# Reading a minibinder interface on a pyridoxamine 5'-phosphate oxidase family protein

A tryptophan on a helix is the landmark of this site, which also offers nonpolar strand residues, a pair of lysines and acidic loops. The target is a pyridoxamine 5'-phosphate oxidase family protein from Nitrososphaerota, and the binder is a 63-residue minibinder. Nothing here was measured: every structure and outcome is a computed prediction.

Target sequence: MKGSNKQVKFTKKEVSFLIENEVCRVATSHNDIPHIVPVNYIHENDFLYFATDYNTKKYKNLEKNKRIAVIIDVYNSSLNNKAVVIQGTADLVETGEEFKRLYKIFERKFEWVRNDPWRGGEAPFVKVQSGNKVSWGLEDS

Starting binder: MIRRSRRFIAAVNDDKEVFVYDRRGRLVAFYEGFGRNGRPRTQFFVPAELYPEIRELIREVLQ

This is the structural model for those sequences.
């Protein structure tokens, strides 16, 4: 029998919202210096994934500190606002069958991937395991 | 530092990350440098026909 739940499960409404959006903001840190940038992401089986490169600040931060925070939000002053906020840990997917699987998904979904392709070992994906999450504004999605 | 093209504005920070947005403030691209293979890594949030203008603007702001 499995001994513990290491991964937070998203609700159906949260999954729908995550699938409907393509850009998140990812926060990383090292030595108390925070960094936050936008990336394209996908959701699959309660994990989030995004692509990065070995020569980026977020990769260098994650190499030293696997803690990560992510927000996906829609904010409009006149309309219903929606968000999913995540705190968790990051793992690298650099090569192998998991890399190949993720690459096919990103290649199909994002034109910039097709425009500038790469292979395993050239740049990693980051797999975000959610440990804590909160959401709001999703009742009508 | 900021540079402008006809449709877009690019801002660069000290880490040489470039944020490209349109005149209404919508983010259209994010550049974070070269990959291990020496190739530029830019994520685009707009259709590919707009990439040449955005790439040129990124090049200009990084000079």
């Amino acid at each position: 029998m499995k001994g513990s739940n290491k991964q937070v499960k998203f609700t159906k409404k949260e999954v729908s919202f995550l699938i409907e959006n393509e850009v998140c903001r990812v926060a990383t840190s090292h030595n108390d210096i925070p960094h936050i940038v936008p990336v394209n992401y996908i959701h699959e089986n309660d994990f989030l994934y995004f692509a990065t490169d070995y020569n980026t600040k977020k990769y260098k931060n994650l190499e030293k500190n696997k803690r990560i925070a992510v927000i996906i939000d829609v904010y409009n002053s006149s309309l219903n606002n929606k968000a999913v906020v995540i705190q968790g840990t990051a793992d690298l997917v650099e090569t192998g069958e998991e890399f190949k699987r993720l690459y096919k998904i990103f290649e199909r979904k994002f034109e910039w991937v097709r425009n500038d392709p790469w292979r395993g070992g050239e740049a990693p994906f980051v797999k975000v395991q959610s440990g804590n999450k909160v959401s709001w504004g999703l009742e009508d999605s | 530092m900021i540079r402008r093209s006809r449709r877009f504005i690019a801002a660069v920070n000290d880490d040489k990350e470039v944020f490209v947005y349109d005149r209404r403030g919508r983010l259209v691209a994010f550049y974070e440098g070269f990959g291990r293979n020496g190739r530029p890594r830019t994520q685009f949030f707009v259709p590919a026909e707009l990439y040449p203008e955005i790439r040129e603007l990124i090049r200009e702001v990084l000079q």

Each candidate is made from, and compared with, the current lead, meaning the best design so far. Substitutions are always in the binder.

## 1. T42I and Q43N

On binder strand 6, T42 grazes target W112, while Q43 rests against target V39 and W112 and hydrogen-bonds to the N40 backbone. What do T42I and Q43N do?

The candidate is inferior by the score. N43 keeps only the W112 contact, and I42 stays marginal. The shorter amide probably cannot reach the target's strand.

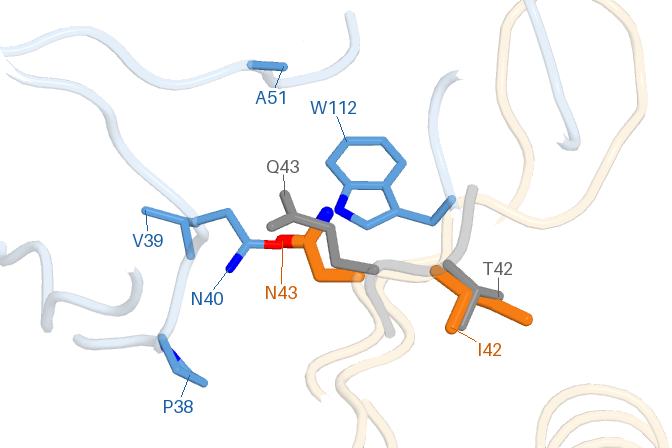
Q43N and T42I near target P38, V39, N40, A51 and W112, with old side chains gray, new ones orange and target residues blue. The close-ups each come from a single predicted structure, whose polar contacts are dashed; the discussion ignores those that don't recur across predictions.

## 2. E32D, R36K and T42I

The binder's loop residue E32 touches target T56 and pairs with K58, R36 on strand 5 lies against target Y54, and T42 skims W112. How do E32D, R36K and T42I fare?

They are superior by the score, and all three enter the current lead. D32 keeps both contacts, I42 remains peripheral, and K36 lies against target E122. Lysine may suit that acidic neighbor, though no substitution is isolated.

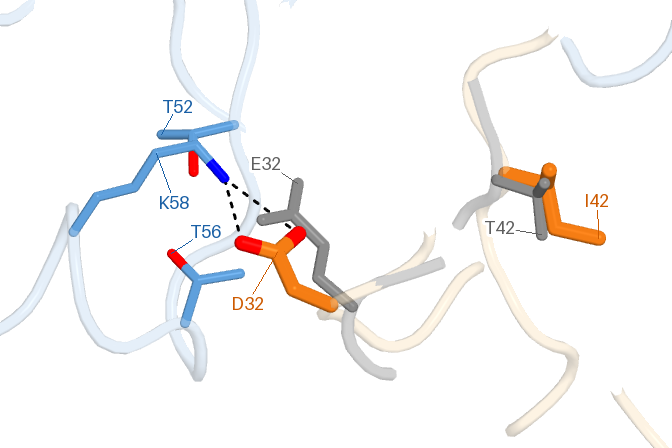
E32D and T42I with target T52, T56 and K58.

## 3. E17Q, F34Y and F45K

E17 on binder strand 3 hydrogen-bonds to target H35, F34 makes a backbone hydrogen bond to target N55, and loop residue F45 covers target V23 and N40. What follows from E17Q, F34Y and F45K?

The result is far inferior by the score, and the binder cannot be placed reliably. A charge beside nonpolar V23 is one plausible cause.

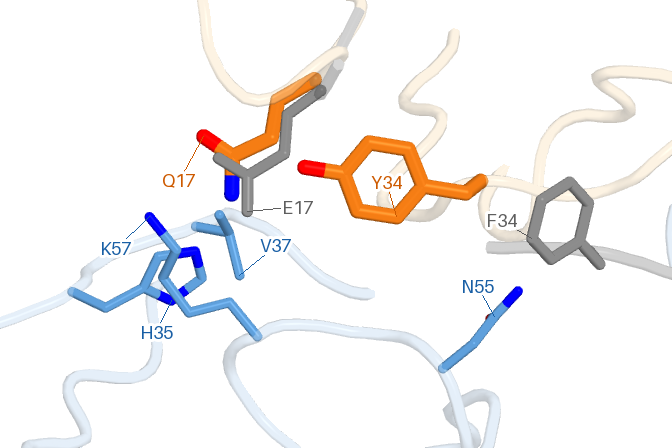
E17Q and F34Y with target H35, V37, N55 and K57.

## 4. K16R and F34Y

Binder K16 has no lasting target contact, and F34 on strand 5 has its backbone bond to target N55. Do K16R and F34Y matter?

By the score this candidate is superior, so both are kept. R16 still has no partner and Y34 retains the bond, leaving the gain unexplained.

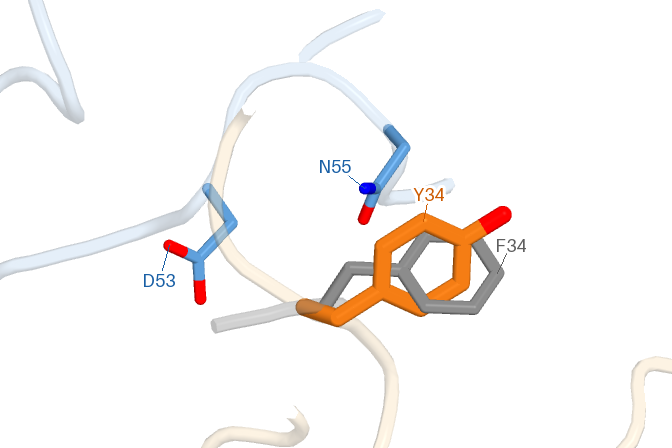
F34Y with target D53 and N55.

## 5. F30I and R55Q

F30 on binder strand 4 sits on target V37 and P38, and R55 on the binder's helix hydrogen-bonds to target N115. What happens with F30I and R55Q?

The pair is far inferior by the score. I30 touches the same residues, but Q55 loses N115. Both the missing bond and a smaller nonpolar surface could contribute.

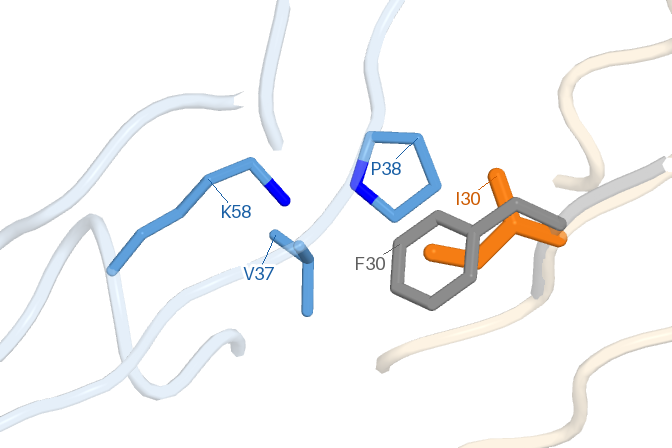
F30I with target V37, P38 and K58.

## 6. E17I, D32S and R55Q

Binder E17, D32 and R55 make polar links to target H35, K58 and N115, respectively. Where do E17I, D32S and R55Q leave the design?

It is far inferior by the score, with no dependable binding arrangement predicted. Disturbing three separate polar links may leave too little to orient the binder.

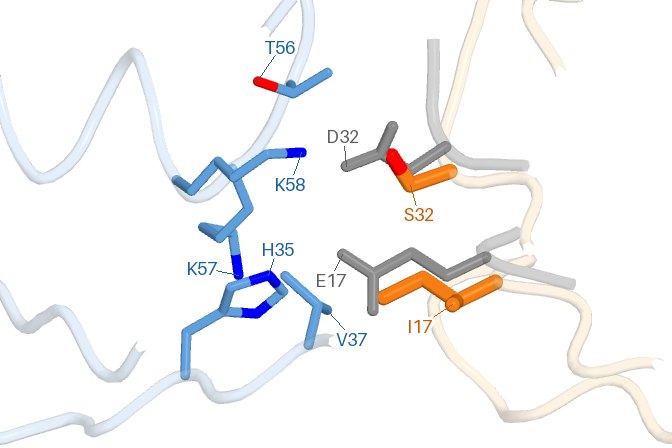
E17I and D32S with target H35, V37, T56, K57 and K58.

## 7. G35A, I42L and R55K

G35 on binder strand 5 brushes target D53 and N55, I42 grazes target W112, and R55 bonds to target N115. How do G35A, I42L and R55K compare?

They are inferior by the score. A35 and L42 make only glancing contacts, and K55 loses N115. Binder R39 gains a salt bridge to target D116, while binder R41 loses its hydrogen bond to that residue's backbone. Arginine's reach may matter at position 55.

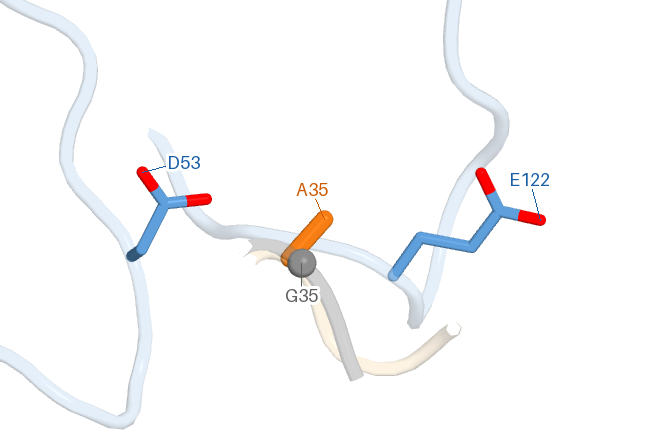
G35A with target D53 and E122.

## 8. F19E, R41Q and Y51W

Binder F19 rests on target P38. R41 on strand 6 contacts target D53, W112 and W118, salt-bridges D53 and D116, and bonds to the D116 backbone. Y51 on the binder's helix touches target W112 and N115 and bonds to the W112 backbone. What comes of F19E, R41Q and Y51W?

This candidate is far inferior by the score. E19 hardly reaches P38, Q41 keeps only W112, and W51 adds target E111 but lacks the backbone bond. Leaving the two aspartates without arginine is probably part of the cost.

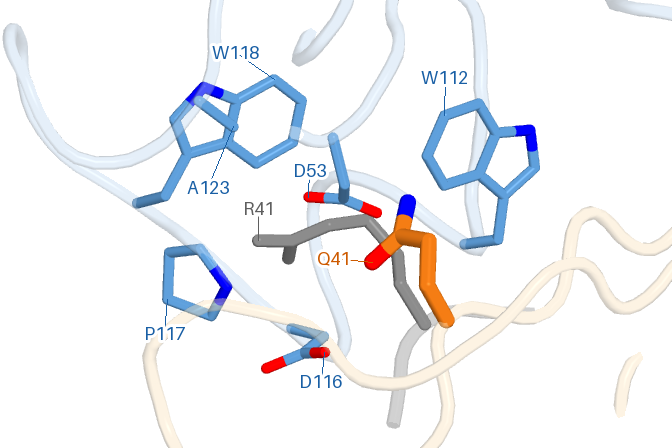
R41Q with target D53, W112, D116, P117, W118 and A123.

## 9. E17D, R41Y and Q43F

Binder E17 bonds to target H35, R41 to the two target aspartates, and Q43 to the target's N40 backbone. What is the effect of E17D, R41Y and Q43F?

By the score it is far inferior, and no trustworthy placement emerges. Bulky rings probably cannot replace the polar bonds of strand 6.

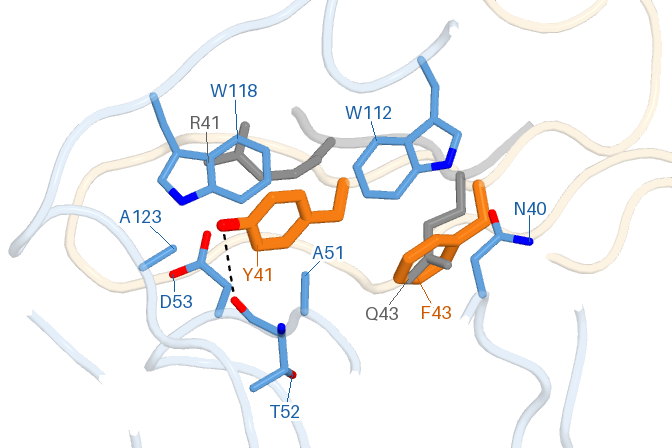
R41Y and Q43F with target N40, A51, T52, D53, W112, W118 and A123.

## 10. R41I, I42G and F45L

Binder R41 bridges target D53 and D116, I42 skims target W112, and F45 covers target V23 and N40. How do R41I, I42G and F45L turn out?

They prove inferior by the score. I41 touches only W112, L45 only V23, and G42 stays marginal. Binder R39 picks up D116, which may partly offset the lost charge pairs.

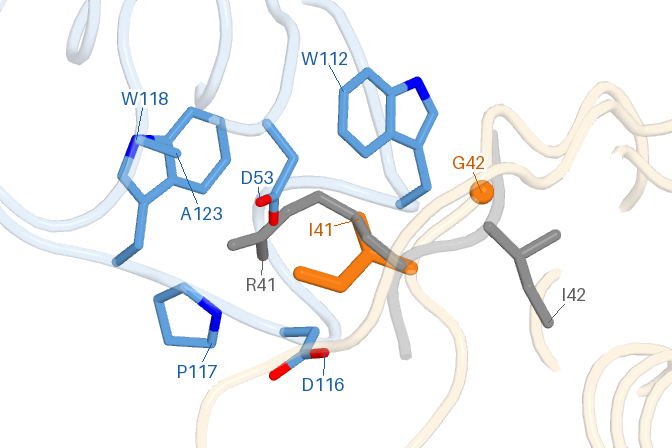
R41I and I42G with target D53, W112, D116, P117, W118 and A123.

## 11. D15Q, R39H and I42Y

The binder's loop residue D15 salt-bridges target K57, while R39 and I42 lightly touch target D116 and W112, respectively. What do D15Q, R39H and I42Y bring?

The candidate is inferior by the score. Q15 only brushes target H35 and K57, H39 has no steady partner, and Y42 adds no contact. The lost salt bridge is a likely contributor.

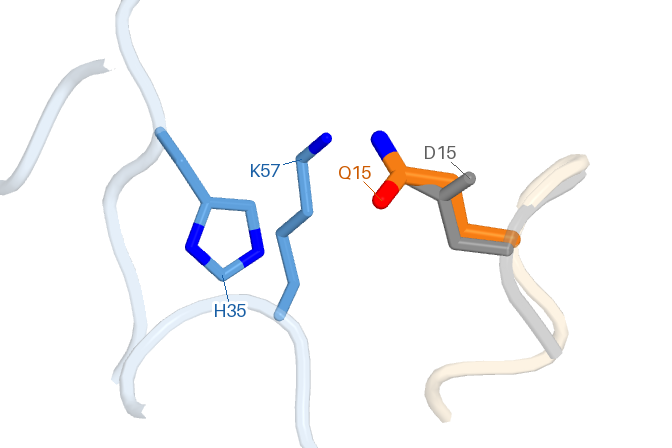
D15Q with target H35 and K57.

## 12. E17Q, D32E and F44Y

Binder E17 bonds to target H35, D32 pairs with target K58, and F44 on strand 6 leans on target W112. What about E17Q, D32E and F44Y?

Together they are far inferior by the score. All three interactions survive, although Q17 no longer packs against H35. The contacts do not account for so large a drop.

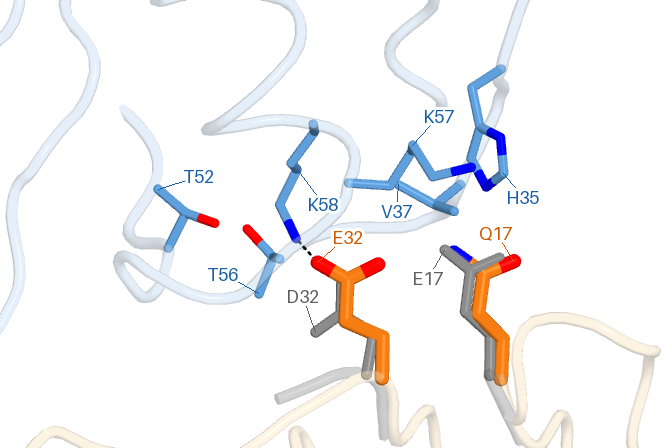
D32E and E17Q with target H35, V37, T52, T56, K57 and K58.

## 13. E17W, F19Y and Y51W

Binder E17 engages target H35, F19 sits on target P38, and Y51 bonds to the target's W112 backbone. How does the design respond to E17W, F19Y and Y51W?

It becomes far inferior by the score. W17 spreads over target H35, V37 and K57, Y19 keeps P38, and W51 adds target E111. However, both hydrogen bonds vanish, binder D15 loses its K57 salt bridge, and binder Q43 leaves target V39. Extra bulk seems a poor trade for specific bonds.

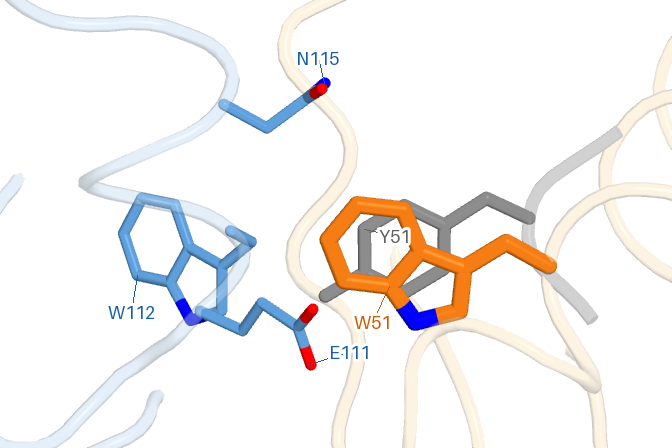
Y51W with target E111, W112 and N115.

## 14. Y34N and R39S

Binder Y34 has a backbone bond to target N55, and R39 just reaches target D116. Where do Y34N and R39S rank?

They are inferior by the score. N34 loses the bond, S39 has no lasting contact, and binder R41 stops packing against target D53. Binder Q43 gains a bond to the target's A51 backbone, and binder Y51 meets target E111. Asparagine may support strand 5 less well than an aromatic residue.

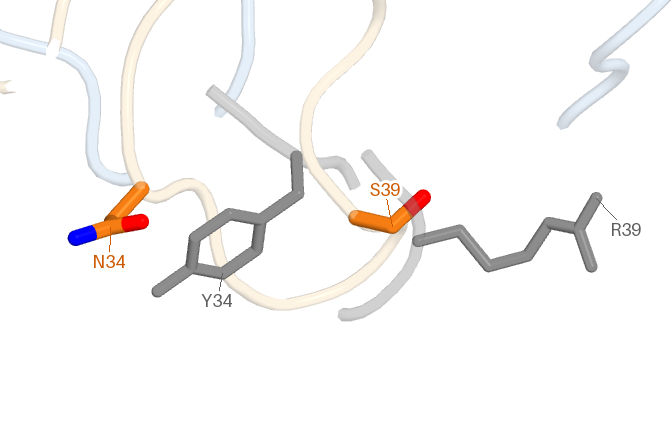
Y34N and R39S, with the old binder laid onto the new pose and no target residue near enough to draw.

## 15. S5R, F30Y and A48D

Binder S5 has no steady partner, F30 covers target V37 and P38, and helix residue A48 touches target E111 and makes a backbone bond to it. What results from S5R, F30Y and A48D?

The candidate is far inferior by the score. R5 stays unengaged, Y30 adds a bond to target K58, and binder R41 loses its bond to the target's D116 backbone. D48 puts a negative charge beside E111, so repulsion is a reasonable suspect.

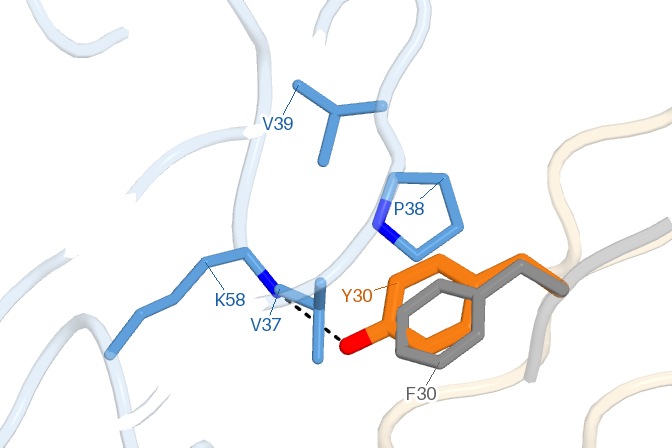
F30Y with target V37, P38, V39 and K58.

## 16. R26K, Y31F and A48L

Binder R26 and Y31 make no lasting target contact, while A48 sits against target E111. How do R26K, Y31F and A48L perform?

They are superior by the score and join the current lead. K26 and F31 stay unengaged. L48 lacks the backbone bond but lies against target E111 and N115, and binder K36 gains a salt bridge to target E122. Leucine plausibly fills space along the target's helix, though its share is not isolated.

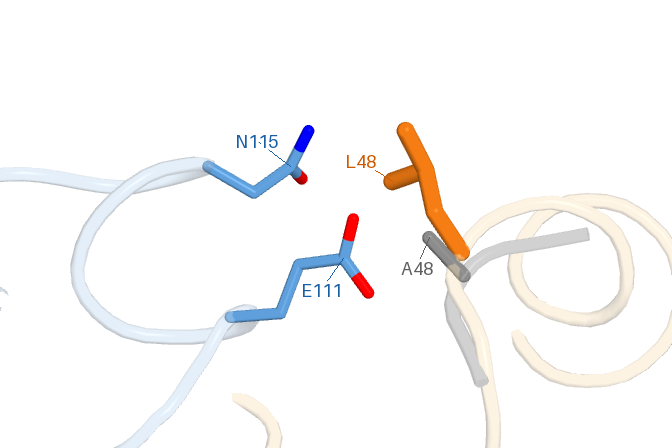
A48L with target E111 and N115.

## 17. F30Y, P40K and Y51R

Binder F30 covers target V37 and P38, P40 grazes target D116, and Y51 rests on target W112 and N115. What do F30Y, P40K and Y51R produce?

The design is far inferior by the score, and its position on the target is uncertain. Losing the ring at position 51 or proline's rigidity could be responsible.

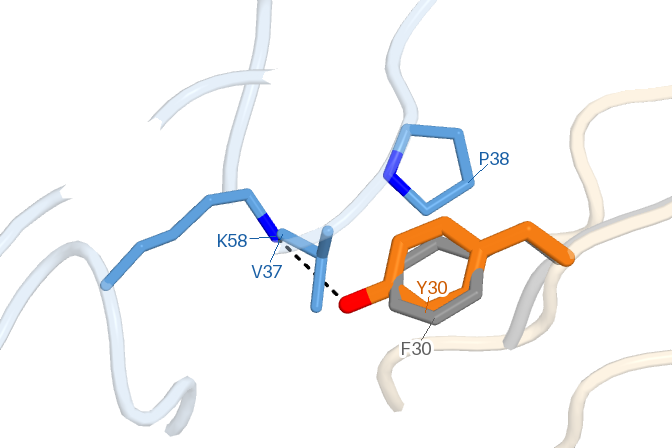
F30Y with target V37, P38 and K58.

## 18. K36R and Q43V

Binder K36 pairs with target E122, and Q43 bonds to the target's N40 backbone. What happens after K36R and Q43V?

By the score, the candidate is far inferior. R36 leaves E122 for target Y54 and the G121 backbone. V43 touches target N40 and W112 without a hydrogen bond, and binder R41 loses target D116 and W118. The disturbance appears to spread along strand 6.

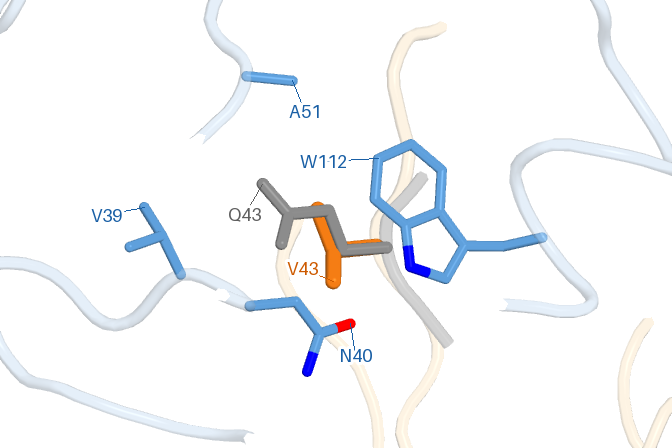
Q43V with target V39, N40, A51 and W112.

## 19. K36M, R41K and Y51W

Binder K36 pairs with target E122, R41 spans target D53, D116 and W118, and Y51 bonds to the target's W112 backbone. How do K36M, R41K and Y51W fare?

They are inferior by the score. M36 touches E122 without a salt bridge, K41 keeps only D53, and W51 lacks the backbone bond. Binder R55 also loses its bond to target N115. Lysine's single amine probably cannot span the partners that arginine's broad tip does.

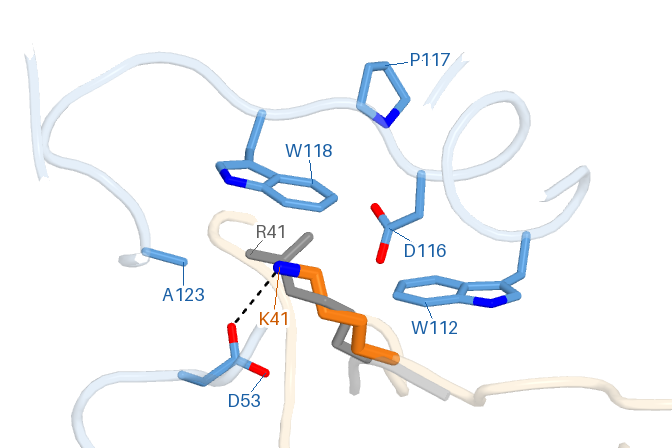
R41K with target D53, W112, D116, P117, W118 and A123.

## The resulting design

The best design is candidate 16, far superior to the start by the score and with a confidently predicted interface. It carries K16R, R26K, Y31F, E32D, F34Y, R36K, T42I and A48L.

Final binder: MIRRSRRFIAAVNDDREVFVYDRRGKLVAFFDGYGKNGRPRIQFFVPLELYPEIRELIREVLQ

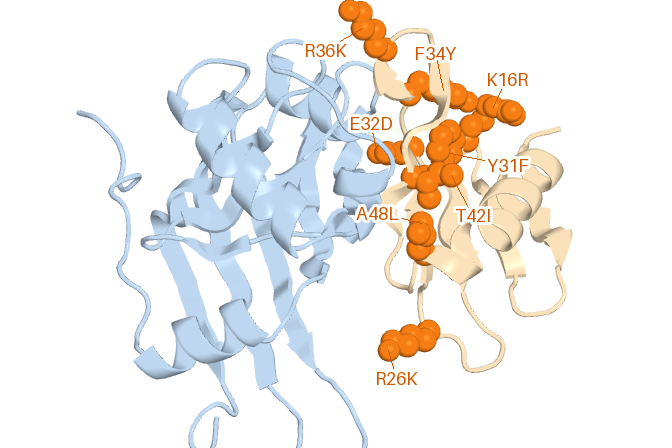
The whole final complex, with the target pale blue, the binder pale orange and side chains that differ from the start as orange spheres.

## What this target wants

Because substitutions come in groups, preferences at single positions are inferences. At the center, the predictions favor arginine at binder position 41, bridging target D53 and D116, and glutamine at 43, reaching the target's N40 backbone. Along the target helix bearing E111, W112 and N115, they favor binder F44, L48, Y51 and R55.

They also favor nonpolar cover from binder F19, L27 and F30 around target P38, and from F45 over target V23. Complementary side chains complete the interface: binder D15, E17, D32 and K36 meet target K57, H35, K58 and E122, respectively, and binder Y34 holds a backbone bond to target N55.

The predictions disfavor charges on the nonpolar patches, an acid beside target E111, shorter side chains at binder positions 41, 43 and 55, and bulky rings that displace hydrogen bonds. Every candidate that replaces binder E17 is far inferior by the score, so even conservative changes there deserve caution.